Nanobody against a DUF503 domain-containing protein: what does each interface residue do?

The target is a DUF503 domain-containing protein from an unclassified member of Candidatus Omnitrophota, and the sequence here may be one domain of it. The binder is a nanobody of 114 residues. Numbering simply runs along each chain, so the nanobody numbers are not a standard antibody scheme.

Target sequence: MFVGCLKADIFIPYSRSLKDKRRVIRRIKHKVRNNFNVSVAEKPSDKWQTCELSFVCVNYAKDFVDKTISSIEKFISLDRDVQLVGIKIDVI

Starting nanobody: QVQLVESGGGLVQVGGSLRLSCVVSGSIPTLNLLGWYRQAPGKRREMVADITLSGSTDYAGSVKGRFTISRDNAKKTSYLQMNNVKPEDTGVYYCRLTNGRDYWGQGTQVTVSS

Predicted starting complex, target first:
Amino acid sequence: MFVGCLKADIFIPYSRSLKDKRRVIRRIKHKVRNNFNVSVAEKPSDKWQTCELSFVCVNYAKDFVDKTISSIEKFISLDRDVQLVGIKIDVI
Amino acid sequence: QVQLVESGGGLVQVGGSLRLSCVVSGSIPTLNLLGWYRQAPGKRREMVADITLSGSTDYAGSVKGRFTISRDNAKKTSYLQMNNVKPEDTGVYYCRLTNGRDYWGQGTQVTVSS
Repeated sequence: MFVGCLKADIFIPYSRSLKDKRRVIRRIKHKVRNNFNVSVAEKPSDKWQTCELSFVCVNYAKDFVDKTISSIEKFISLDRDVQLVGIKIDVI
Repeated sequence: QVQLVESGGGLVQVGGSLRLSCVVSGSIPTLNLLGWYRQAPGKRREMVADITLSGSTDYAGSVKGRFTISRDNAKKTSYLQMNNVKPEDTGVYYCRLTNGRDYWGQGTQVTVSS
């Protein structure tokens, strides 16, 4: 059994408020949950242009965990409303 | 200001090899998704390969097994190793960086001759 964790540090260049951040981050969470079998969590913060998202998946195939994590990384990198400014990947 | 500069293009014989390089310069926090695209005359620009910051790769079916994308994060460079080239590989090859915004190089010509 393998557990994959991706921590993504995200910058939201066009956000002007916590409302703007919430809209953008909710959309990303929704798209990721719809395309991947992962659990997603947002680190609590009052900053309106930054966000830390964590994604966790489990599978008995390591290749599946690795592909899920890299696919989420690519998904976020292609999003027009955010910039991925840091990542940390752990597979246990 | 972010700038992408391709190099290594030129003439190559069918079945030969060529290595393209793309150097990224300027102020950008991370080089998240690096890619290579190509455009033949009269055709749309098509994806050839891309590579994530973590090193995961994807390839177009037409180049899989013949081309290899890689990256050197210390040098801010992506590479496209083109092996066993075919006439249909002829075109202008563009480097792409994607991280919320798209950055493109000016392109380098690859011409495969018989």

The site on the target combines a helix, carrying Ser70, Glu73, Lys74, Ser77 and Leu78, with a strand running through Gln83, Leu84, Val85 and Ile87. A loop, residues 79 to 82, joins them. The helix offers charge and polar groups, while much of the strand is greasy.

In the starting design, CDR1 lies along the strand: Pro29 and Thr30 touch Val85, and the Thr30 and Asn32 side chains hydrogen-bond to the backbone of Leu84. Leu33 sits on Lys74 and Leu78. CDR2 faces the helix, with Asp50 and Asp58 forming salt bridges to Lys74 and with Thr52, Leu53 and Ser54 around Glu73. CDR3 reaches Ser77, Leu78, Gln83 and Leu84. All structures here are computed, and the effect of each change is inferred from how a model rates the interface, not measured.

1. The first candidate carries D50L in CDR2 and G100K in CDR3. The interaction between the target and the D50L, G100K variant is predicted to suffer badly, so the starting design remains the incumbent. Asp50 had a salt bridge with the target's Lys74, and Gly100 a backbone-to-backbone hydrogen bond with Ser77. The model finds no reliable placement for the variant, so its new contacts can't be read. Leucine has no charge to offer Lys74, which may be part of the problem, but the two replacements aren't separated.

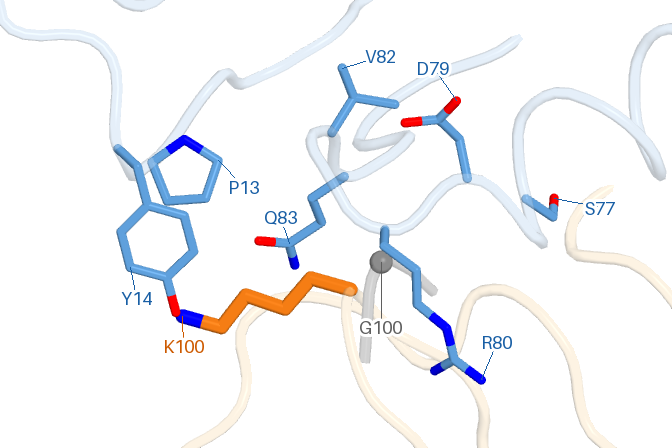
G100K in close-up, with the old side chain gray, the new one orange and the target's residues, including Ser77, Arg80 and Gln83, blue. The close-ups each come from a single predicted structure, whose polar contacts are dashed; a bond that most other predictions lack is treated as absent in the text.

2. Next come L33I in CDR1 and D58G in CDR2. The L33I, D58G variant is thought to leave this binder far less able to bind the target, and the incumbent stays. Leu33 rested on Lys74 and Leu78, while Asp58 formed salt bridges with Lys67 and Lys74. Again the predicted pose is too uncertain to interpret. Glycine has no side chain to carry the charge of Asp58, a plausible cost, but L33I may contribute too.

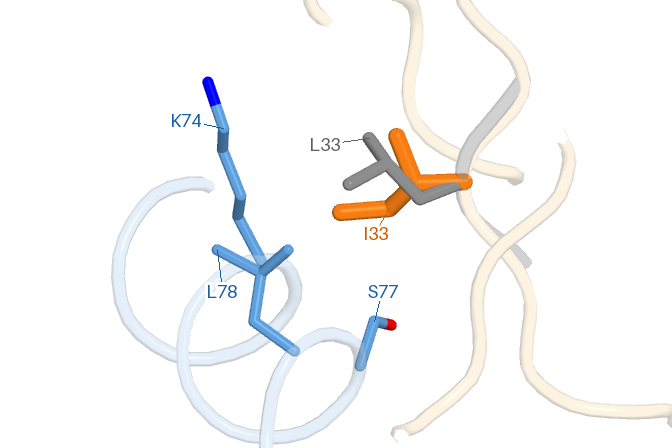
L33I laid onto the earlier design's pose, beside the target's Lys74, Ser77 and Leu78.

3. This candidate pairs L53S with D58N, both in CDR2. As a result of L53S and D58N, predicted affinity toward the target is neither gained nor lost, and the incumbent is kept. Leu53 touched Ile87 and used its backbone to hydrogen-bond to Glu73; Ser53 makes only slight contact with Glu73. Asn58 loses the salt bridges and only grazes Lys67 and Lys74. Thr30 and Asn32 also lose their bonds to Leu84, while the binder's Leu31 now touches Leu84, Val85 and Gly86. Those new greasy contacts may offset the losses, though the contacts don't settle it.

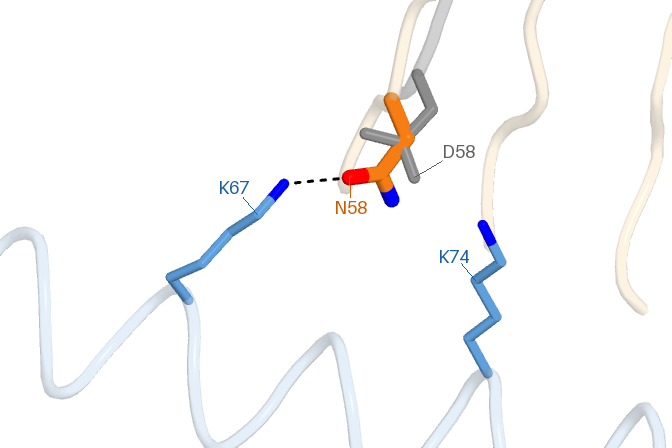
D58N facing the target's Lys67 and Lys74.

4. A single replacement follows: T30I in CDR1. Its consequence for complex formation with the target is a predicted gain, and T30I is carried forward as the new incumbent. Thr30 touched Val85 and its side chain hydrogen-bonded to the backbone of Leu84. Ile30 gives up that bond but lies against Leu84, Val85 and Gly86. Asn32 switches its bond from Leu84 to Ser77, and Thr52 loses its bond to Glu73. The likely reason for the gain is that a greasier side chain suits this greasy stretch of strand.

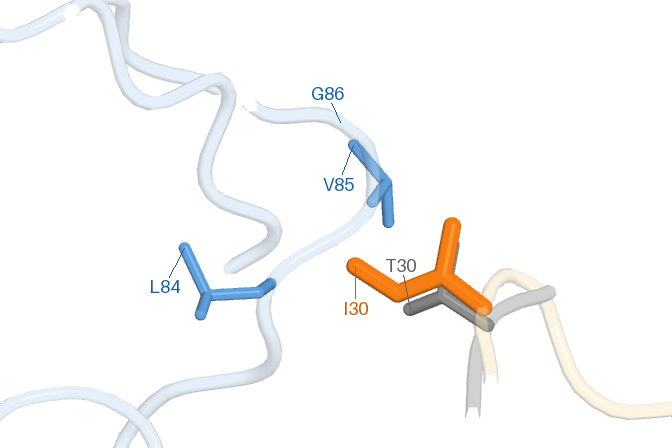
T30I against the target's Leu84, Val85 and Gly86.

5. With Ile30 in place, L53F and S54G are tried together in CDR2. Binding to the target under L53F and S54G is predicted to be preserved, with no improvement, so the incumbent stands. Phe53 keeps both contacts of Leu53: the backbone bond to Glu73 and the packing against Ile87. Gly54 keeps the backbone bond to Glu73 but, having no side chain, loses the second one that Ser54 made. Ile30 also picks up Ile87, which may compensate.

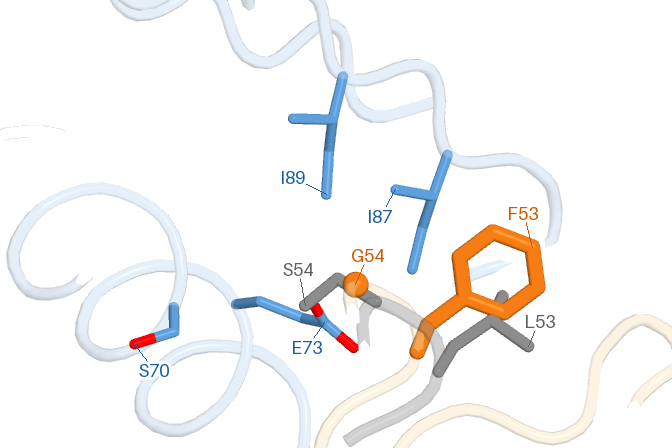
L53F and S54G near the target's Ser70, Glu73, Ile87 and Ile89.

6. Here the replacement is I30L, again at the CDR1 position facing the strand. Predicted affinity for the I30L variant stays the same, and Ile30 is retained. Leu30 covers the same Leu84, Val85 and Gly86, although neighboring Pro29 loses Val85. The two side chains are equally greasy and similar in size, which probably explains the tie.

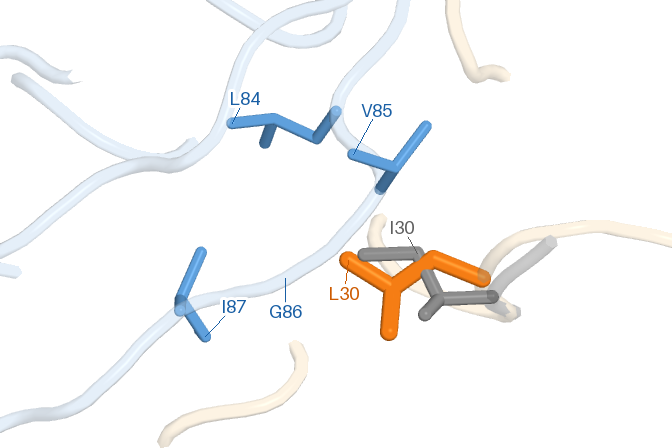
I30L beside the target's Leu84, Val85, Gly86 and Ile87.

7. Attention moves to CDR3, with N99L and G100L. The interaction between the target and the N99L, G100L variant is predicted to benefit, and both replacements join the incumbent. Asn99 had touched Gln83 and Leu84 and hydrogen-bonded to the backbone of Leu84; Leu99 keeps only Gln83. Gly100 loses backbone bonds to Ser77 and Arg80, but Leu100 now packs against Pro13, Asp81, Val82 and Gln83. Filling that spot with a greasy side chain plausibly drives the gain, though the pair was tested together.

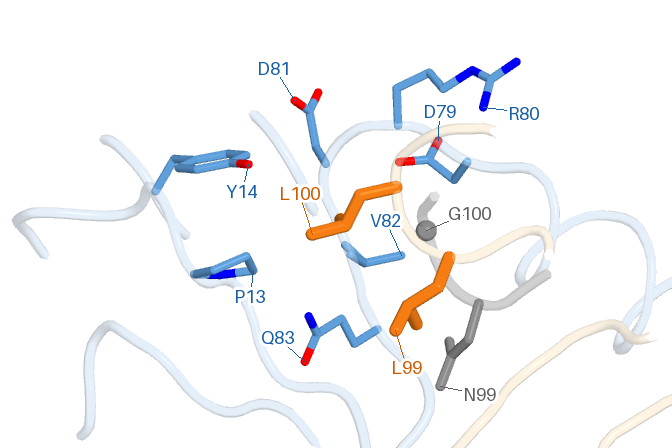
N99L and G100L with the target's Pro13, Asp81, Val82 and Gln83 among the residues drawn.

8. The next candidate changes T98S and L99Q, keeping Leu100. The T98S, L99Q variant is thought to leave this binder better able to bind the target, and it becomes the incumbent. Thr98 touched Leu78; the Ser98 side chain instead hydrogen-bonds to the backbone of Ser77. Leu99 merely packed on Gln83, whereas Gln99 hydrogen-bonds to it. Matching polar with polar is a reasonable explanation, but the two replacements can't be credited separately.

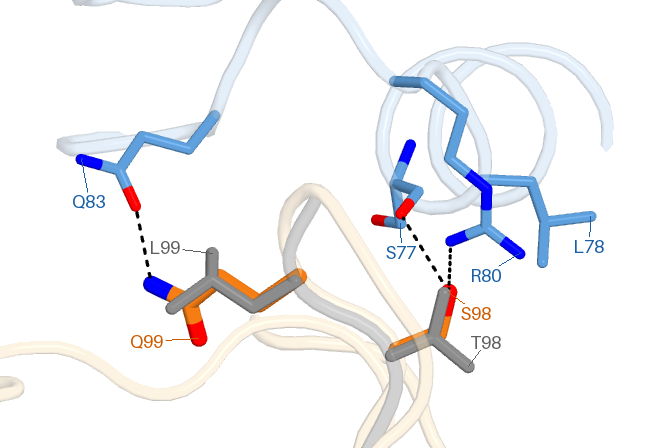
T98S and L99Q beside the target's Ser77, Leu78, Arg80 and Gln83.

9. L100F and D102T now alter CDR3. As a result of L100F and D102T, predicted affinity toward the target is lost by a wide margin, and the incumbent is unchanged. Phe100 still touches Pro13, Asp81 and Gln83 and adds Tyr14 and Arg80, but leaves Val82. Thr102 has no lasting contact, where Asp102 had a salt bridge with Arg80. The bonds from Ser98 and Gln99 vanish as well. Losing the charge pair with Arg80 is a likely contributor, with the share due to Phe100 unknown.

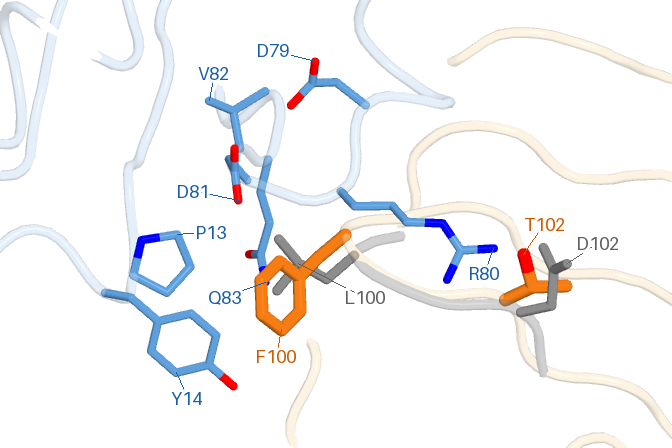
L100F and D102T around the target's Pro13, Tyr14, Arg80, Asp81 and Gln83.

10. This candidate combines D58E in CDR2 with L100Y in CDR3. Its consequence for complex formation with the target is a large predicted loss, and the incumbent holds. Glu58 preserves the salt bridge with Lys74. Tyr100 touches Arg80 and Gln83 but gives up Pro13, Asp81 and Val82, and Ser98 loses its bond to Ser77. The contacts point toward the bulkier, more polar Tyr100 as the poorer fit, without proving it.

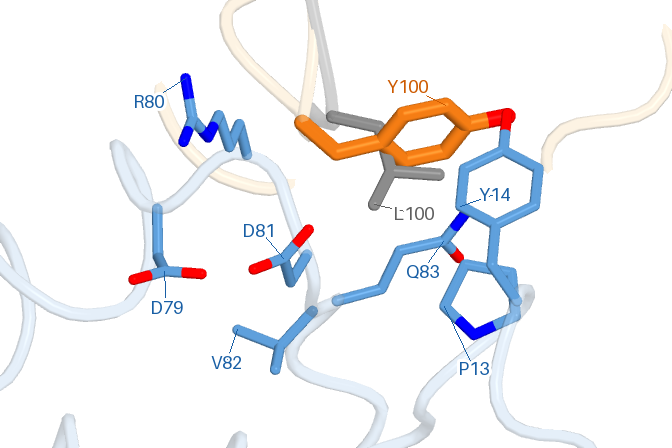
L100Y with the target's Pro13, Arg80, Asp81, Val82 and Gln83 among the residues drawn.

11. I30S in CDR1 is joined by L100G in CDR3. Binding to the target under I30S and L100G is predicted to be strongly impaired, so neither is kept. Ser30 swaps packing on Val85 for a side-chain bond to the backbone of Leu84. Gly100 leaves only faint contact with the loop and Gln83, and Gln99 loses its bond to Gln83. Two greasy side chains disappear at once, a probable cause of the loss.

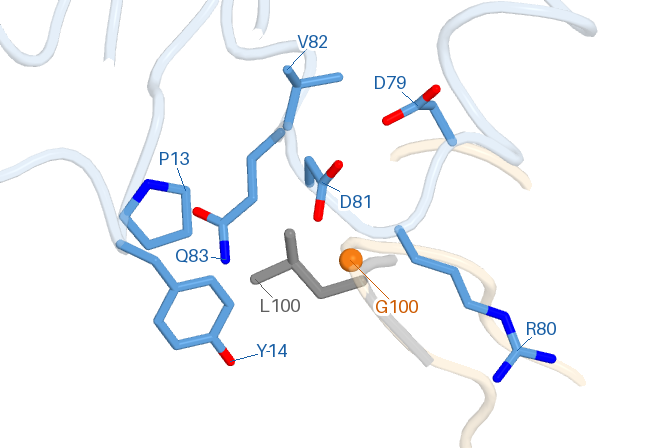
L100G near the target's Pro13, Asp81, Val82 and Gln83.

12. L33H in CDR1 comes with R101W in CDR3. Predicted affinity for the L33H, R101W variant goes down sharply, and the incumbent stays. Leu33 packed on Lys74 and Leu78, while Arg101 only brushed Arg80. No trustworthy pose emerges, so the new contacts are unknown. Histidine is more polar than leucine and may suit Leu78 less well, but R101W confuses the picture.

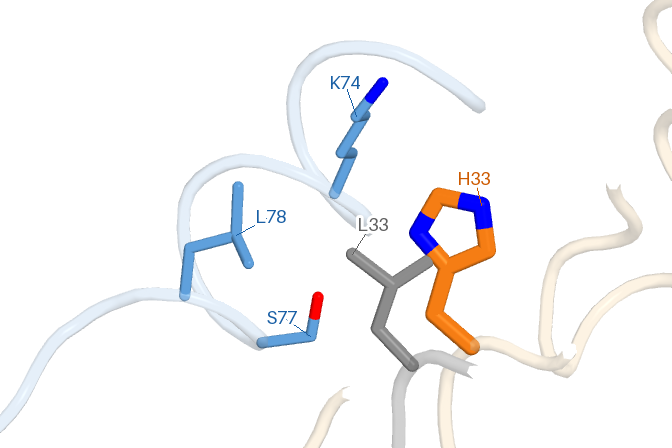
L33H by the target's Lys74, Ser77 and Leu78.

13. Position 33 is revisited with L33Y, alongside S56E in CDR2. The interaction between the target and the L33Y, S56E variant is predicted to suffer, a plain loss, and the incumbent remains. Tyr33 still packs on Lys74 and Leu78, and Glu56 rests on Ser70, where Ser56 had only light contact with Ser70 and Glu73. However, Ser98 and Gln99 lose their bonds to Ser77 and Gln83. The larger side chains may disturb the fit of CDR3, but which one matters is unclear.

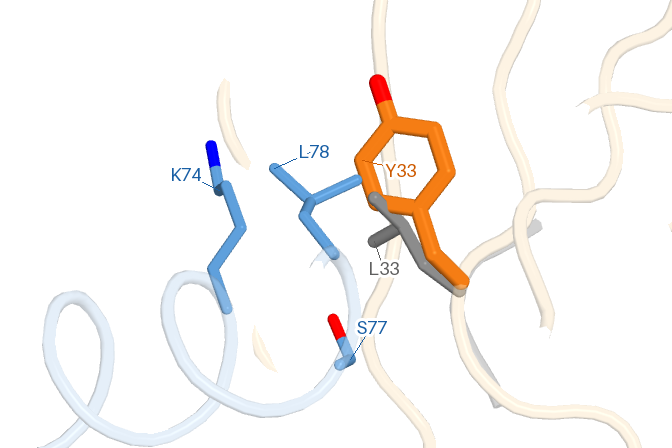
L33Y over the target's Lys74, Ser77 and Leu78.

14. T52K in CDR2 is tested with R101W in CDR3. The T52K, R101W variant is thought to leave this binder far less able to bind the target, and it is dropped. Thr52 hydrogen-bonded to Glu73 and touched Lys74; Lys52 touches Ser70, Glu73 and Lys74 without that bond. Trp101, like Arg101, scarcely meets Arg80. The Ser98 and Gln99 bonds are lost too. Placing a positive charge by Lys74 may hurt, although Trp101 could share the blame.

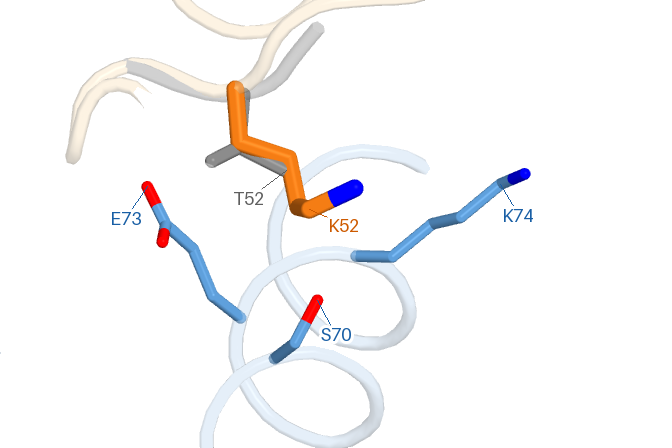
T52K beside the target's Ser70, Glu73 and Lys74.

15. Q99N is tried alone in CDR3. As a result of Q99N, predicted affinity toward the target is lost, plainly though not drastically, and Gln99 stays. Asn99 still hydrogen-bonds to Gln83 and also packs on it, while Asn32 loses its packing on Leu84. Asparagine is the shorter side chain, which may matter, but the contacts alone don't account for the drop.

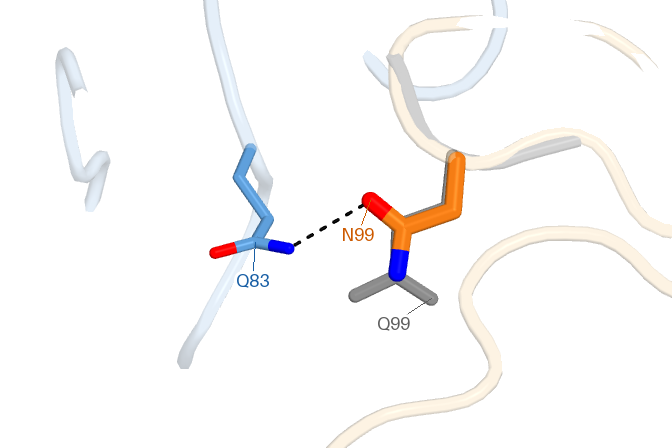
Q99N facing the target's Gln83.

16. Two CDR2 replacements, D50W and T52K, arrive together. Their consequence for complex formation with the target is a large predicted loss, and the incumbent is retained. Asp50 had its salt bridge with Lys74, and Thr52 its bond to Glu73. The model can't place this variant dependably, so nothing firm can be said about the new side chains. Swapping an acid for a neutral, bulky tryptophan opposite Lys74 is a plausible cause, with T52K a possible partner in it.

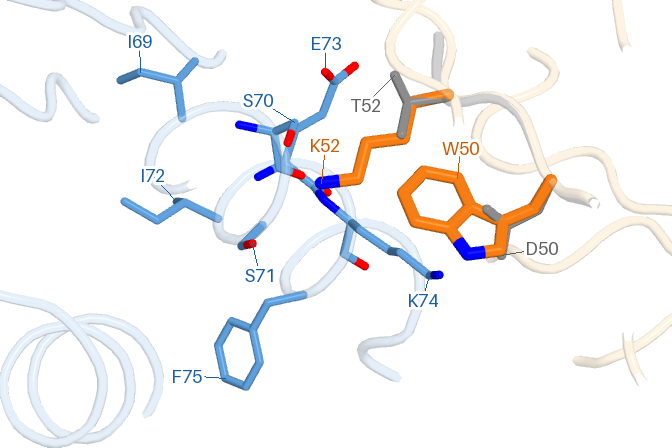
D50W and T52K laid onto the earlier design's pose, near the target's Ser70, Glu73 and Lys74.

17. D58S in CDR2 is combined with R96D in CDR3. Binding to the target under D58S and R96D is predicted to be severely impaired, and the incumbent survives. Ser58 barely meets Lys74, with which Asp58 formed a salt bridge. Arg96 had only slight contact with Leu78, and Asp96 has none that lasts. Leu100 loses Pro13, Asp81 and Val82, and the binder's Arg101 now sits near Arg80, like charge against like. Lost charge pairing at 58 may contribute, but R96D can't be excluded.

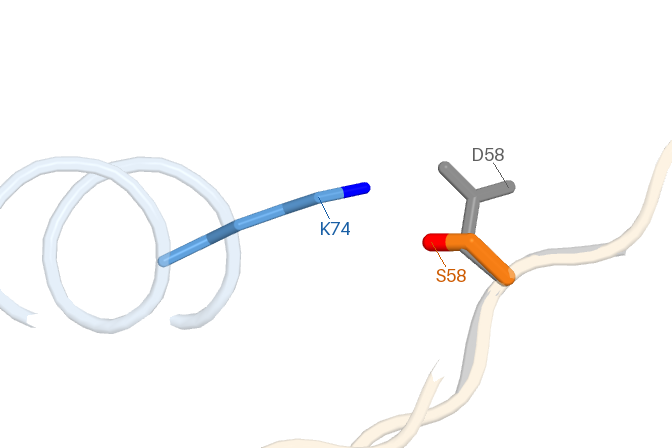
D58S opposite the target's Lys74.

The best design overall is therefore the one reached with T98S and L99Q. Relative to the start it carries T30I, T98S, N99Q and G100L, and its predicted binding is far better.

Final nanobody: QVQLVESGGGLVQVGGSLRLSCVVSGSIPILNLLGWYRQAPGKRREMVADITLSGSTDYAGSVKGRFTISRDNAKKTSYLQMNNVKPEDTGVYYCRLSQLRDYWGQGTQVTVSS

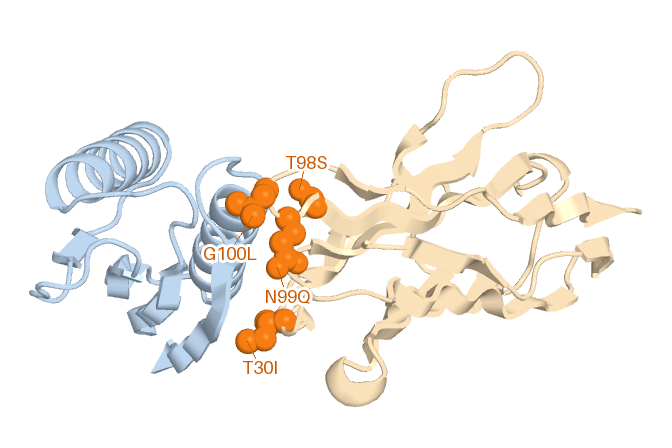
The whole final complex, with the target pale blue, the binder pale orange and the side chains that differ from the start shown as orange spheres.

So what does this target want? The predictions favor a greasy side chain at 30, against the strand around Val85; isoleucine and leucine do equally well. They also favor leucine at 100, by Pro13 and Val82. Phenylalanine, tyrosine and glycine there all accompany large losses, though each came with another replacement.

Facing the helix, keep Asp50 for Lys74 and Thr52 for Glu73. Leucine or tryptophan at 50, and lysine at 52, appear only in candidates that fare much worse, always in company. Leu33 is also the safer choice: isoleucine, histidine and tyrosine each sit in losing pairs, even though tyrosine keeps the contacts. An acid at 58 makes sense opposite Lys74, but the evidence is mixed, since asparagine was tolerated in the starting design and glutamate appeared in a losing pair. Positions 53 and 54 look more forgiving.

In CDR3, small polar Ser98 and Gln99 suit Ser77 and Gln83, and shortening Gln99 to asparagine costs predicted affinity by itself. Asp102 is worth keeping for Arg80. Avoid stripping out these acids, adding positive charge near Lys74, or trading Leu100 for a ring or for nothing. Whether any of these designs binds in reality remains unknown.